Scientist: The target is a transglycosylase SLT domain-containing protein from Actinomycetes: MSVSHQSLTGRVVESVAPTDPREIAMTLLPSYGWDSTQFSCLDQLYISESNWNPFATNASSGAYGIPQALPGKKMAAAGADWQTNPATQIEWGLDYIVSSYGTPCSAWSFKQGNDWY

The starting antibody Fv, numbered sequentially along each chain, is: VH: DVQLQESGPSLVKPSQTLSLTCSVTGDSFGDRGWSWIRKFPGNRLEYMGFVYSNGNTIYNPSLKSRISITRDTSKNQYYLDLNSVTTEDTATYYCANRFLNYWGQGTLVTVSA VL: DIVLTQSPATLSVTPGNSVSLSCRASQSVDFLLHWYQQKSHESPRLLIKYTSSLESGIPSRFSGSGSGTDFTLSINSVETEDFGMYFCQQGLSRIGTFGGGTKLEIK

Structure prediction before any mutation:
């Protein structure tokens, strides 16, 4: 006899936040003046960092979340729900990119040349 | 566990520059910018602008070129200068982090002859 | 130029009853709508981000809903500590505009 973790008859996993982090980023980018070219660079950057997984953890360094913040708790500046909410992680990550590199394509270029960003 | 405190004059004469300081204490190393917001008599809120950690600024267009937000990271202080004030700039001024999830106590500034 | 219109301007309620506050945007802001509370002599306090995400430490009687242009803040079983001003803010712009506010007062 096996029992699922839910102990429920339903099969629905309730989502407390948008389930598609890429859609969240695409919604936010226009406010930064960034178009589809910048989104393409952001996509490559976040694929390389976390594959857009809001729970991604680097076992060696402890870097966390979609942008691989180090330490992850830096993302608390964007919201208390930073450990689970991809919108909070992405907003922090976009401001990190603005303040450190100016644009996603600049950040991606730096990452490609240095293997970190 | 960040604390923000506004300081500066409570009375400014028309045509002068309103200058305020925001002092930040506690753990703020994840923050990427600091904001100024004001509340007018009658409870209208206006987001004035913010400064990124690298010094770049984003300003509310309604303030045109009257606004300047600057920082001194060695003192962990952020500054608002609003030029050429009129009585319509009378408001409670708040500093906050970039995402507005923590705010200072606010300081009332009255612009009066 | 995104204008947020909050209604009603004043809402009188007896503690224990439930209320809903409306925020309407002049153009779509998608899910990027936030709610703040400001009690007398206090600073604004973030209640809800991204339409429906409750901020840490905010009582579960608060909830948010909506999308696009029409948003609602709901308070189930209002308590005396809930009286004050409520503001919505759009997060689509980096300089996000605020609504004009709704005053929640005791009936």
């Amino acid at each position: 006899m096996s029992v699922s973790h839910q102990s429920l008859t339903g099969r629905v996993v309730e989502s407390v936040a948008p389930t598609d982090p890429r859609e969240i980023a695409m919604t936010l980018l226009p406010s930064y003046g960034w178009d589809s070219t910048q989104f393409s660079c952001l996509d490559q950057l976040y694929i390389s960092e976390s594959n857009w997984n809001p729970f991604a953890t680097n076992a060696s360094s402890g870097a966390y979340g979609i942008p691989q913040a180090l330490p992850g708790k830096k993302m608390a500046a964007a919201g208390a729900d930073w450990q689970t909410n991809p919108a909070t992680q992405i907003e922090w990550g976009l401001d990190y990119i603005v303040s450190s590199y100016g644009t996603p394509c600049s950040a991606w270029s730096f990452k490609q040349g240095n293997d970190w960003y | 566990d960040v604390q923000l405190q506004e300081s500066g004059p409570s009375l400014v004469k028309p045509s002068q520059t309103l200058s305020l300081t925001c002092s930040v204490t506690g753990d703020s190393f994840g923050d990427r910018g600091w904001s100024w917001i004001r509340k007018f008599p009658g409870n209208r809120l206006e987001y004035m602008g913010f400064v990124y950690s690298n010094g770049n600024t984003i300003y509310n267009p309604s303030l045109k070129s009257r606004i300047s937000i600057t920082r001194d990271t060695s003192k962990n202080q952020y500054y608002l200068d609003l030029n050429s004030v009129t009585t319509e700039d009378t408001a409670t001024y708040y500093c906050a982090n970039r995402f507005l999830n923590y705010w200072g106590q606010g300081t009332l500034v009255t612009v009066s002859a | 130029d995104i204008v947020l219109t909050q209604s009603p301007a004043t809402l009188s309620v007896t503690p224990g009853n439930s209320v809903s506050l409306s925020c309407r945007a002049s153009q779509s802001v998608d899910f990027l709508l936030h709610w703040y509370q400001q009690k007398s002599h206090e600073s604004p306090r973030l209640l809800i981000k991204y339409t429906s995400s409750l901020e840490s430490g905010i009582p579960s009687r608060f909830s948010g809903s909506g999308s696009g242009t029409d948003f609602t803040l709901s308070i189930n079983s209002v308590e005396t500590e809930d009286f004050g001003m409520y503001f919505c803010q759009q997060g689509l712009s980096r300089i996000g505009t605020f609504g004009g506010g709704t005053k929640l007062e005791i009936k």

Colleague: All structures and outcomes here are computed predictions about the binding interface, not measurements.

Scientist: Does heavy R98->L make this a better binder?

Colleague: No, a far worse one is predicted. In CDR-H3, R98 forms a salt bridge with target D95. Leucine cannot pair with that charge, which may explain why the variant has no reliable placement.

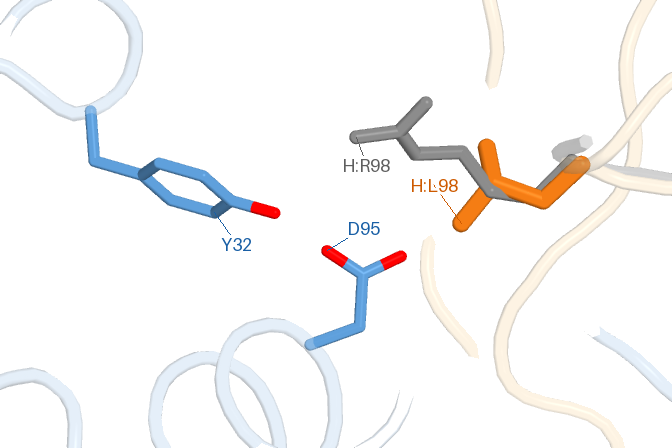
Heavy R98->L overlaid on the earlier pose near target Y32 and D95, with the old side chain gray, the new orange and target residues blue. These views use one predicted model apiece and draw its polar contacts as dashes; some don't hold up in repeat predictions, and the text doesn't count them.

Scientist: Do heavy G30->T, light S53->E and light R94->K leave binding better or worse?

Colleague: Far worse, by prediction, and the pose becomes uncertain. Originally, heavy G30's backbone hydrogen-bonds to target W92, light R94 bonds to target S31's backbone, and light S53 grazes target D81. Glutamate might repel that aspartate, but the mutations can't be separated.

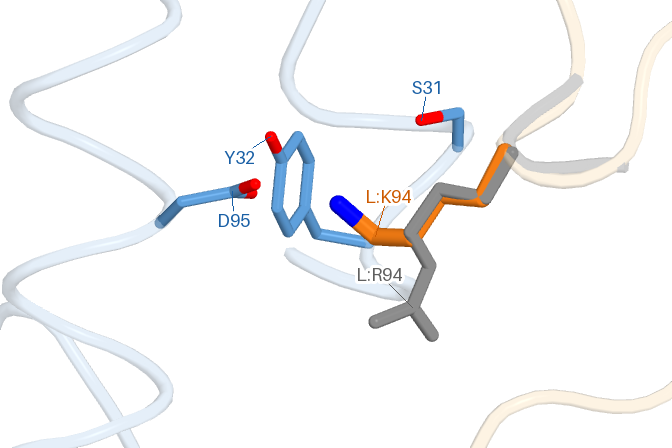
Light R94->K overlaid on the earlier pose near target S31, Y32 and D95.

Scientist: How does heavy S53->N change binding?

Colleague: It sharply erodes predicted binding, leaving no trustworthy pose. This CDR-H2 serine only brushes target S99. Asparagine may be too bulky there, though so faint a contact doesn't explain the loss.

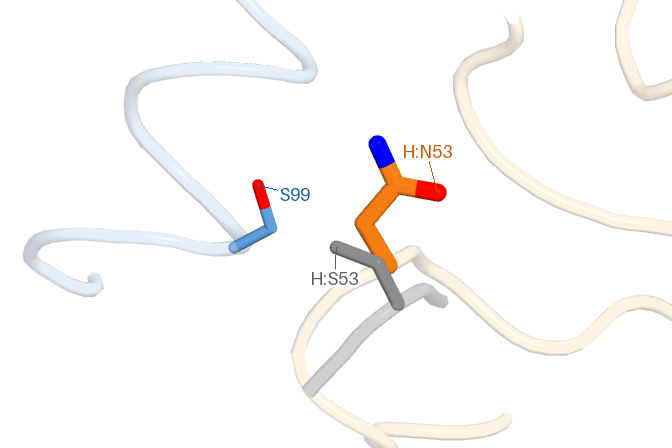
Heavy S53->N overlaid on the earlier pose near target S99.

Scientist: Do light F31->L and Y50->N sacrifice binding strength?

Colleague: Yes, a great deal in the prediction, and no clear placement emerges. Light F31 rests against target I24, while light Y50 lies against target A87 and E91, hydrogen-bonding to the latter. Losing both rings probably removes needed surface.

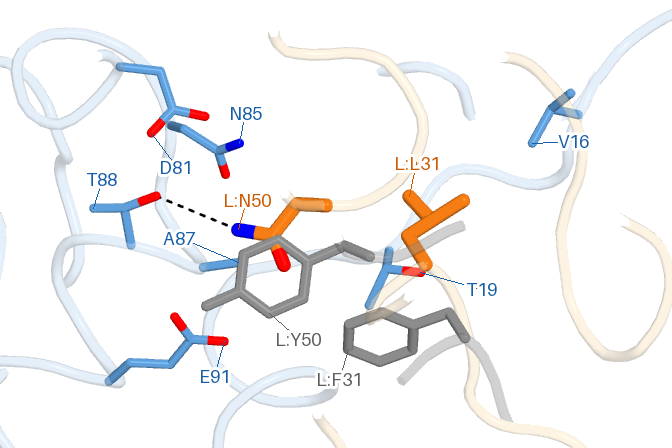
Light Y50->N and F31->L, with target residues including V16, A87 and E91.

Scientist: Do heavy N56->I and light R94->M give better affinity?

Colleague: Yes, better predicted affinity, so this becomes the incumbent. Heavy I56 just reaches target V98, where asparagine had no steady partner. Light M94 loses the backbone hydrogen bond but stays against target S31 and Y32. Heavy Y52 also gains a hydrogen bond to target D95. Either mutation could be responsible.

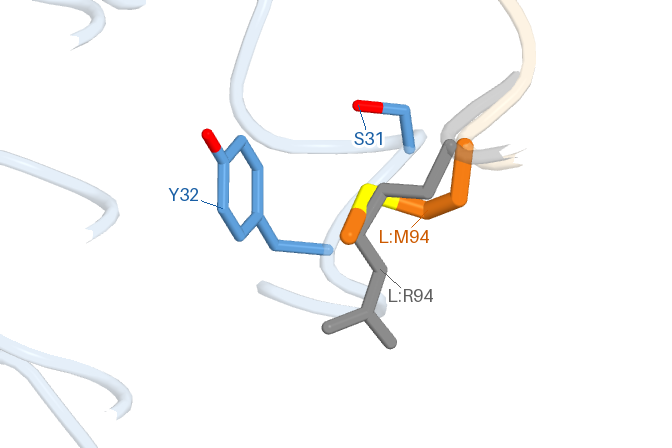
Light R94->M beside target S31 and Y32.

Scientist: Do heavy G30->T, N54->S and F99->L improve on that?

Colleague: No, the predicted binder is far worse and sits differently. Heavy positions 30 and 54 lose their hydrogen bonds to target W92 and S99. Heavy F99 lay across target A78, E91 and D95, whereas leucine ends up at target G113. Several anchors apparently go at once.

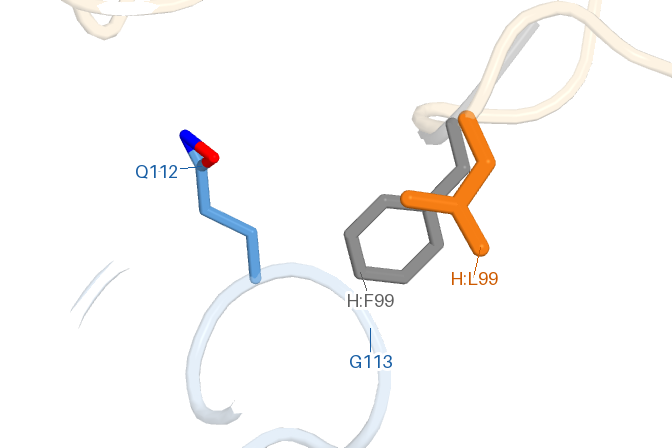
Heavy F99->L near target Q112 and G113, with the old binder overlaid on the new pose.

Scientist: Tell me whether light F31->L with L32->R binds better or worse than the incumbent.

Colleague: Worse, as modelled. Light R32 keeps leucine's contact with target L28 and adds hydrogen bonds to target T27 and I24's backbone. But light F31 covered target A17, P18, I24 and T27, and L31 reaches only A17. Light K49 also loses its salt bridge to target D81. The new bonds seemingly don't compensate.

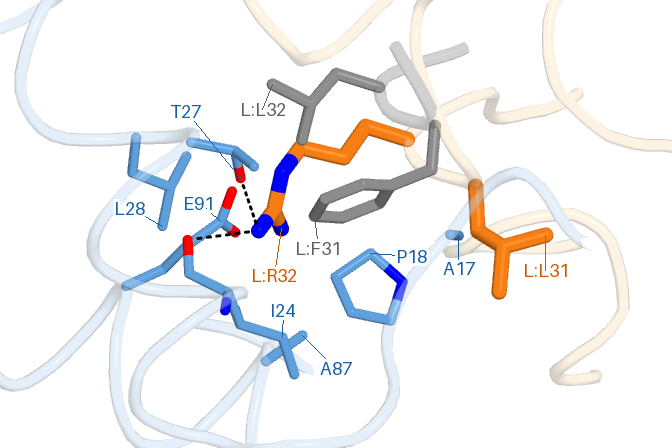
Light F31->L and L32->R, with target residues including A17, I24, T27 and L28.

Scientist: What does light S93->T do to binding?

Colleague: It leaves predicted binding about as is, and the incumbent stays. Both side chains merely skim target S31 from CDR-L3, so the extra methyl seems to add little.

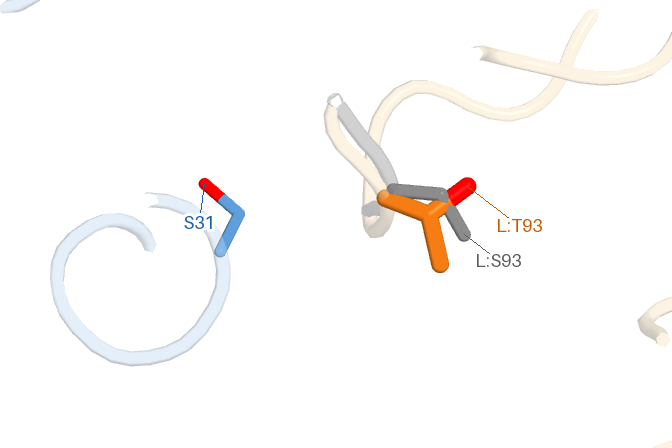
Light S93->T beside target S31.

Scientist: Do heavy Y52->G and N101->K cost binding strength?

Colleague: Yes, predicted strength falls steeply, with no dependable pose. Heavy Y52 hydrogen-bonds to target D95 and leans on V98, and glycine can replace neither contact. Heavy N101 bonds to target A77's backbone, a spacing the longer lysine may not match.

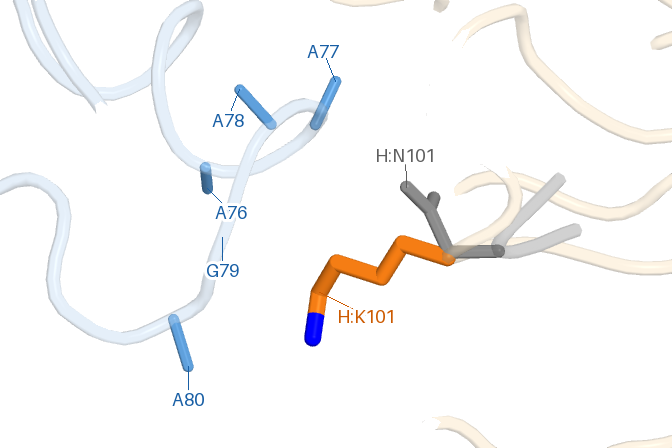
Heavy N101->K near target A76 through A80.

Scientist: Does light D30->Y give better affinity than the incumbent has?

Colleague: Yes, computed affinity improves, and the mutation is kept. This CDR-L1 position touches target T27 before and after. Tyrosine plausibly covers more surface and avoids the cost of partly burying a charge.

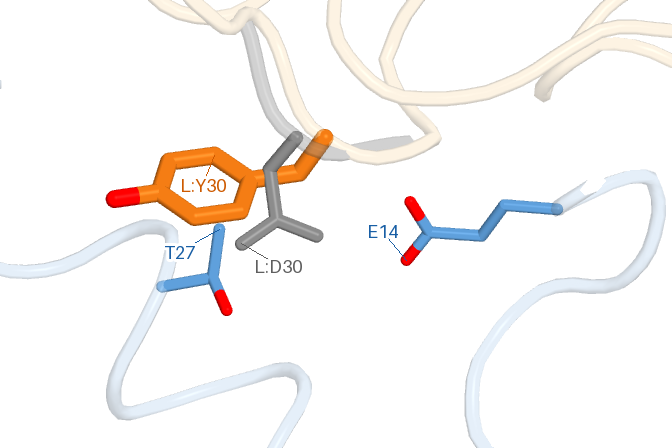
Light D30->Y near target E14 and T27.

Scientist: Do heavy G30->S and light M94->D make a better binder?

Colleague: No, a much worse one in the model. Heavy position 30 loses its bond to target W92, and heavy F29 leaves target P71 and K74. Light D94 only grazes target S31, where methionine met both S31 and Y32. A short, charged side chain probably suits that patch poorly.

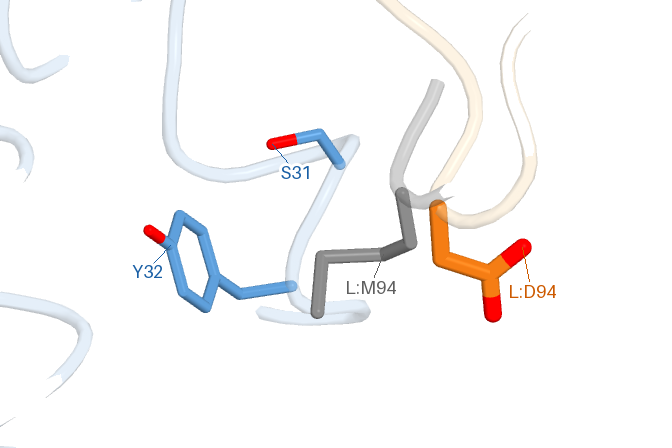
Light M94->D beside target S31 and Y32.

Scientist: Is binding better or worse with heavy F29->E, Y52->Q and N54->R?

Colleague: Far worse is the prediction. Heavy E29 forms a salt bridge with target K74 but gives up phenylalanine's contacts with target P71 and K73. Heavy Q52 still bonds to target D95, without tyrosine's packing against D95, V98 and S99. Heavy R54 retains the bond to target S99's backbone, while heavy R32 comes near the like-charged target K74. Preserving hydrogen bonds seems insufficient.

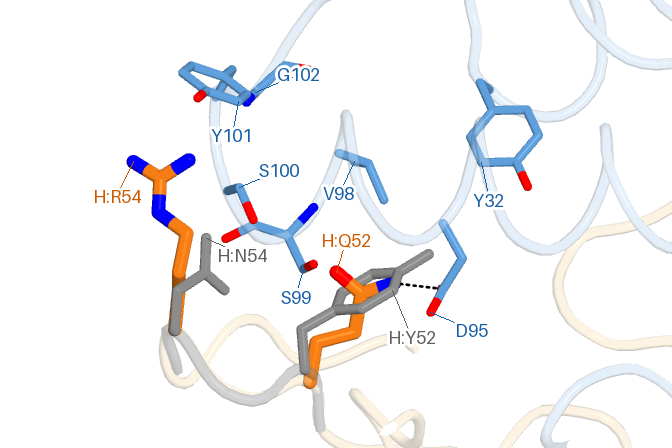
Heavy N54->R and Y52->Q, with target residues including D95, V98 and S99.

Scientist: How do heavy G30->W, light Y30->N and light Y50->G change binding?

Colleague: They erode it, by prediction. Heavy W30 trades the bond to target W92 for contact with target K73 and K74. Light N30 still touches target T27, with a smaller side chain. Light G50 abandons target A87, T88 and E91, and light K49's new salt bridge to E91 apparently doesn't make up for that.

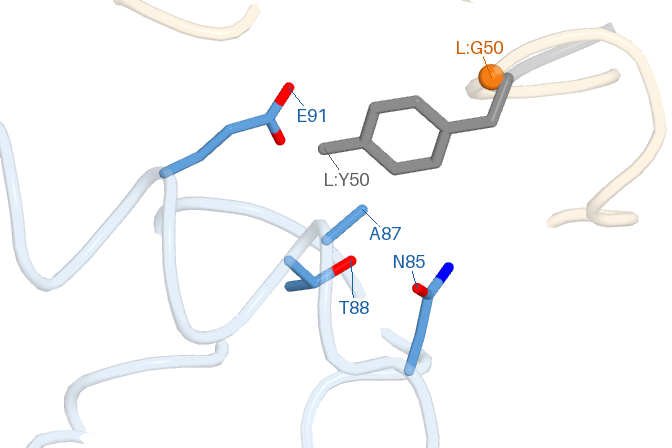
Light Y50->G near target N85, A87, T88 and E91.

Scientist: Do heavy G30->H, heavy R32->L and light F31->I sacrifice strength?

Colleague: Yes, the expected loss is large. Heavy H30 also exchanges the target W92 bond for K73 and K74. Heavy L32 nestles against target W92, D95 and Y96 but lacks arginine's hydrogen bonds to target S99 and S100. Light I31 loses the ring's hold on target P18 and I24. Any of these could contribute.

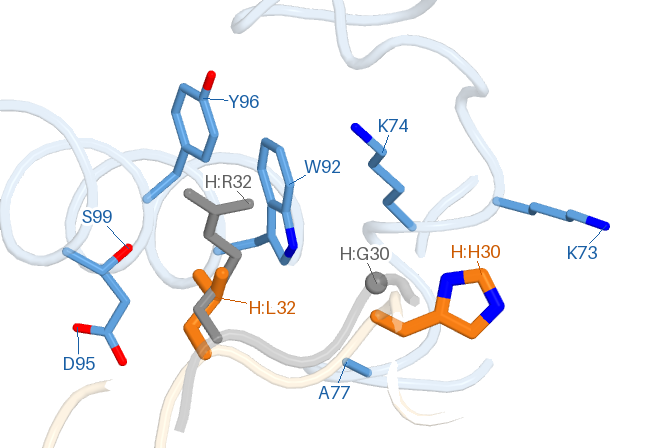
Heavy R32->L and G30->H, with target residues including K74, W92, D95 and S99.

Scientist: Do heavy I56->V, heavy F99->V and light Y50->R raise affinity?

Colleague: No, predicted affinity is far poorer, and the pose shifts. Heavy position 56 stays marginal, grazing target S99 instead of V98. Heavy V99 keeps target A78 but loses E91 and D95. Light R50 turns tyrosine's hydrogen bond with target E91 into a salt bridge, yet loses target T88. Again, charge pairing doesn't seem to offset missing rings.

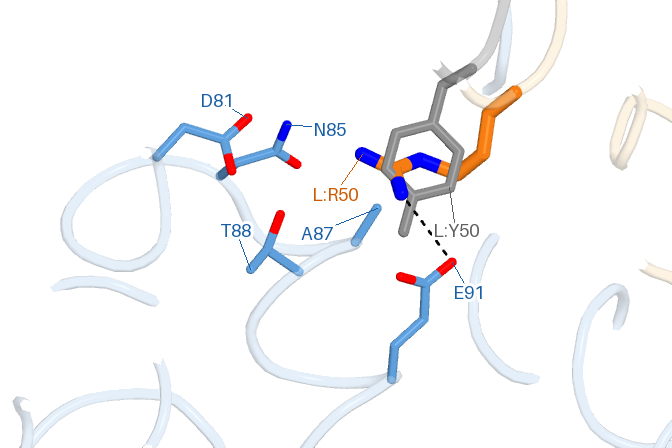
Light Y50->R, with target residues including A87, T88 and E91.

Scientist: Do heavy I56->S, light S53->N and light M94->R make a better binder?

Colleague: Yes, a better one is predicted, and all three are kept. Light R94 regains its bond to target S31's backbone and lies against target Y32. Heavy S56 has no steady contact, and light N53, like serine, only brushes target D81 and N85. Elsewhere, heavy S53 gains a hydrogen bond to target S99 and heavy R98 one to target Y32, while heavy F29 and G30 lose contacts. No single mutation can be credited.

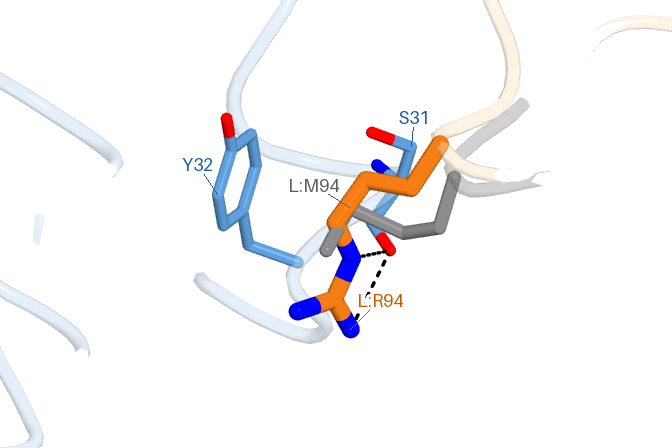
Light M94->R beside target S31 and Y32.

Scientist: Which design is best overall?

Colleague: The one from that step, predicted to bind far better than the start, with a confident interface. Its net mutations are heavy N56->S, light D30->Y and light S53->N: VH: DVQLQESGPSLVKPSQTLSLTCSVTGDSFGDRGWSWIRKFPGNRLEYMGFVYSNGSTIYNPSLKSRISITRDTSKNQYYLDLNSVTTEDTATYYCANRFLNYWGQGTLVTVSA VL: DIVLTQSPATLSVTPGNSVSLSCRASQSVYFLLHWYQQKSHESPRLLIKYTSNLESGIPSRFSGSGSGTDFTLSINSVETEDFGMYFCQQGLSRIGTFGGGTKLEIK

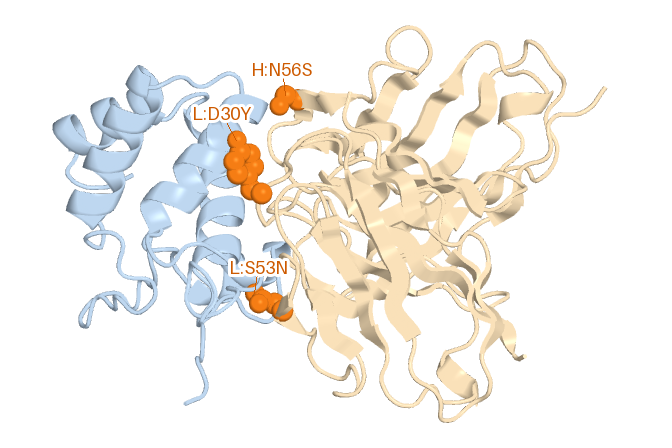
The final complex, target pale blue and binder pale orange, with side chains that differ from the start as orange spheres.

Scientist: So what does this target want from a binder?

Colleague: The predictions favor a positive charge at heavy 98 facing target D95, with aromatic rings spread across the interface: heavy Y52 on target D95 and V98, heavy F99 on A78, E91 and D95, light Y50 on A87 and E91, and light F31 on A17, P18 and I24. Light Y30 on target T27 is the only gain isolated to one mutation; evidence for the other rings comes from combined changes.

They also favor serine at heavy 53 beside target S99, and a long arginine or methionine at light 94 against target Y32. Heavy 56 and light 93 look more forgiving. Avoid removing the heavy 98 charge or trading rings for smaller or charged side chains, even when a new salt bridge forms. Be wary of replacing heavy G30 too: every variant that does so fares worse, though each carries other mutations and the final design lacks its bond to target W92.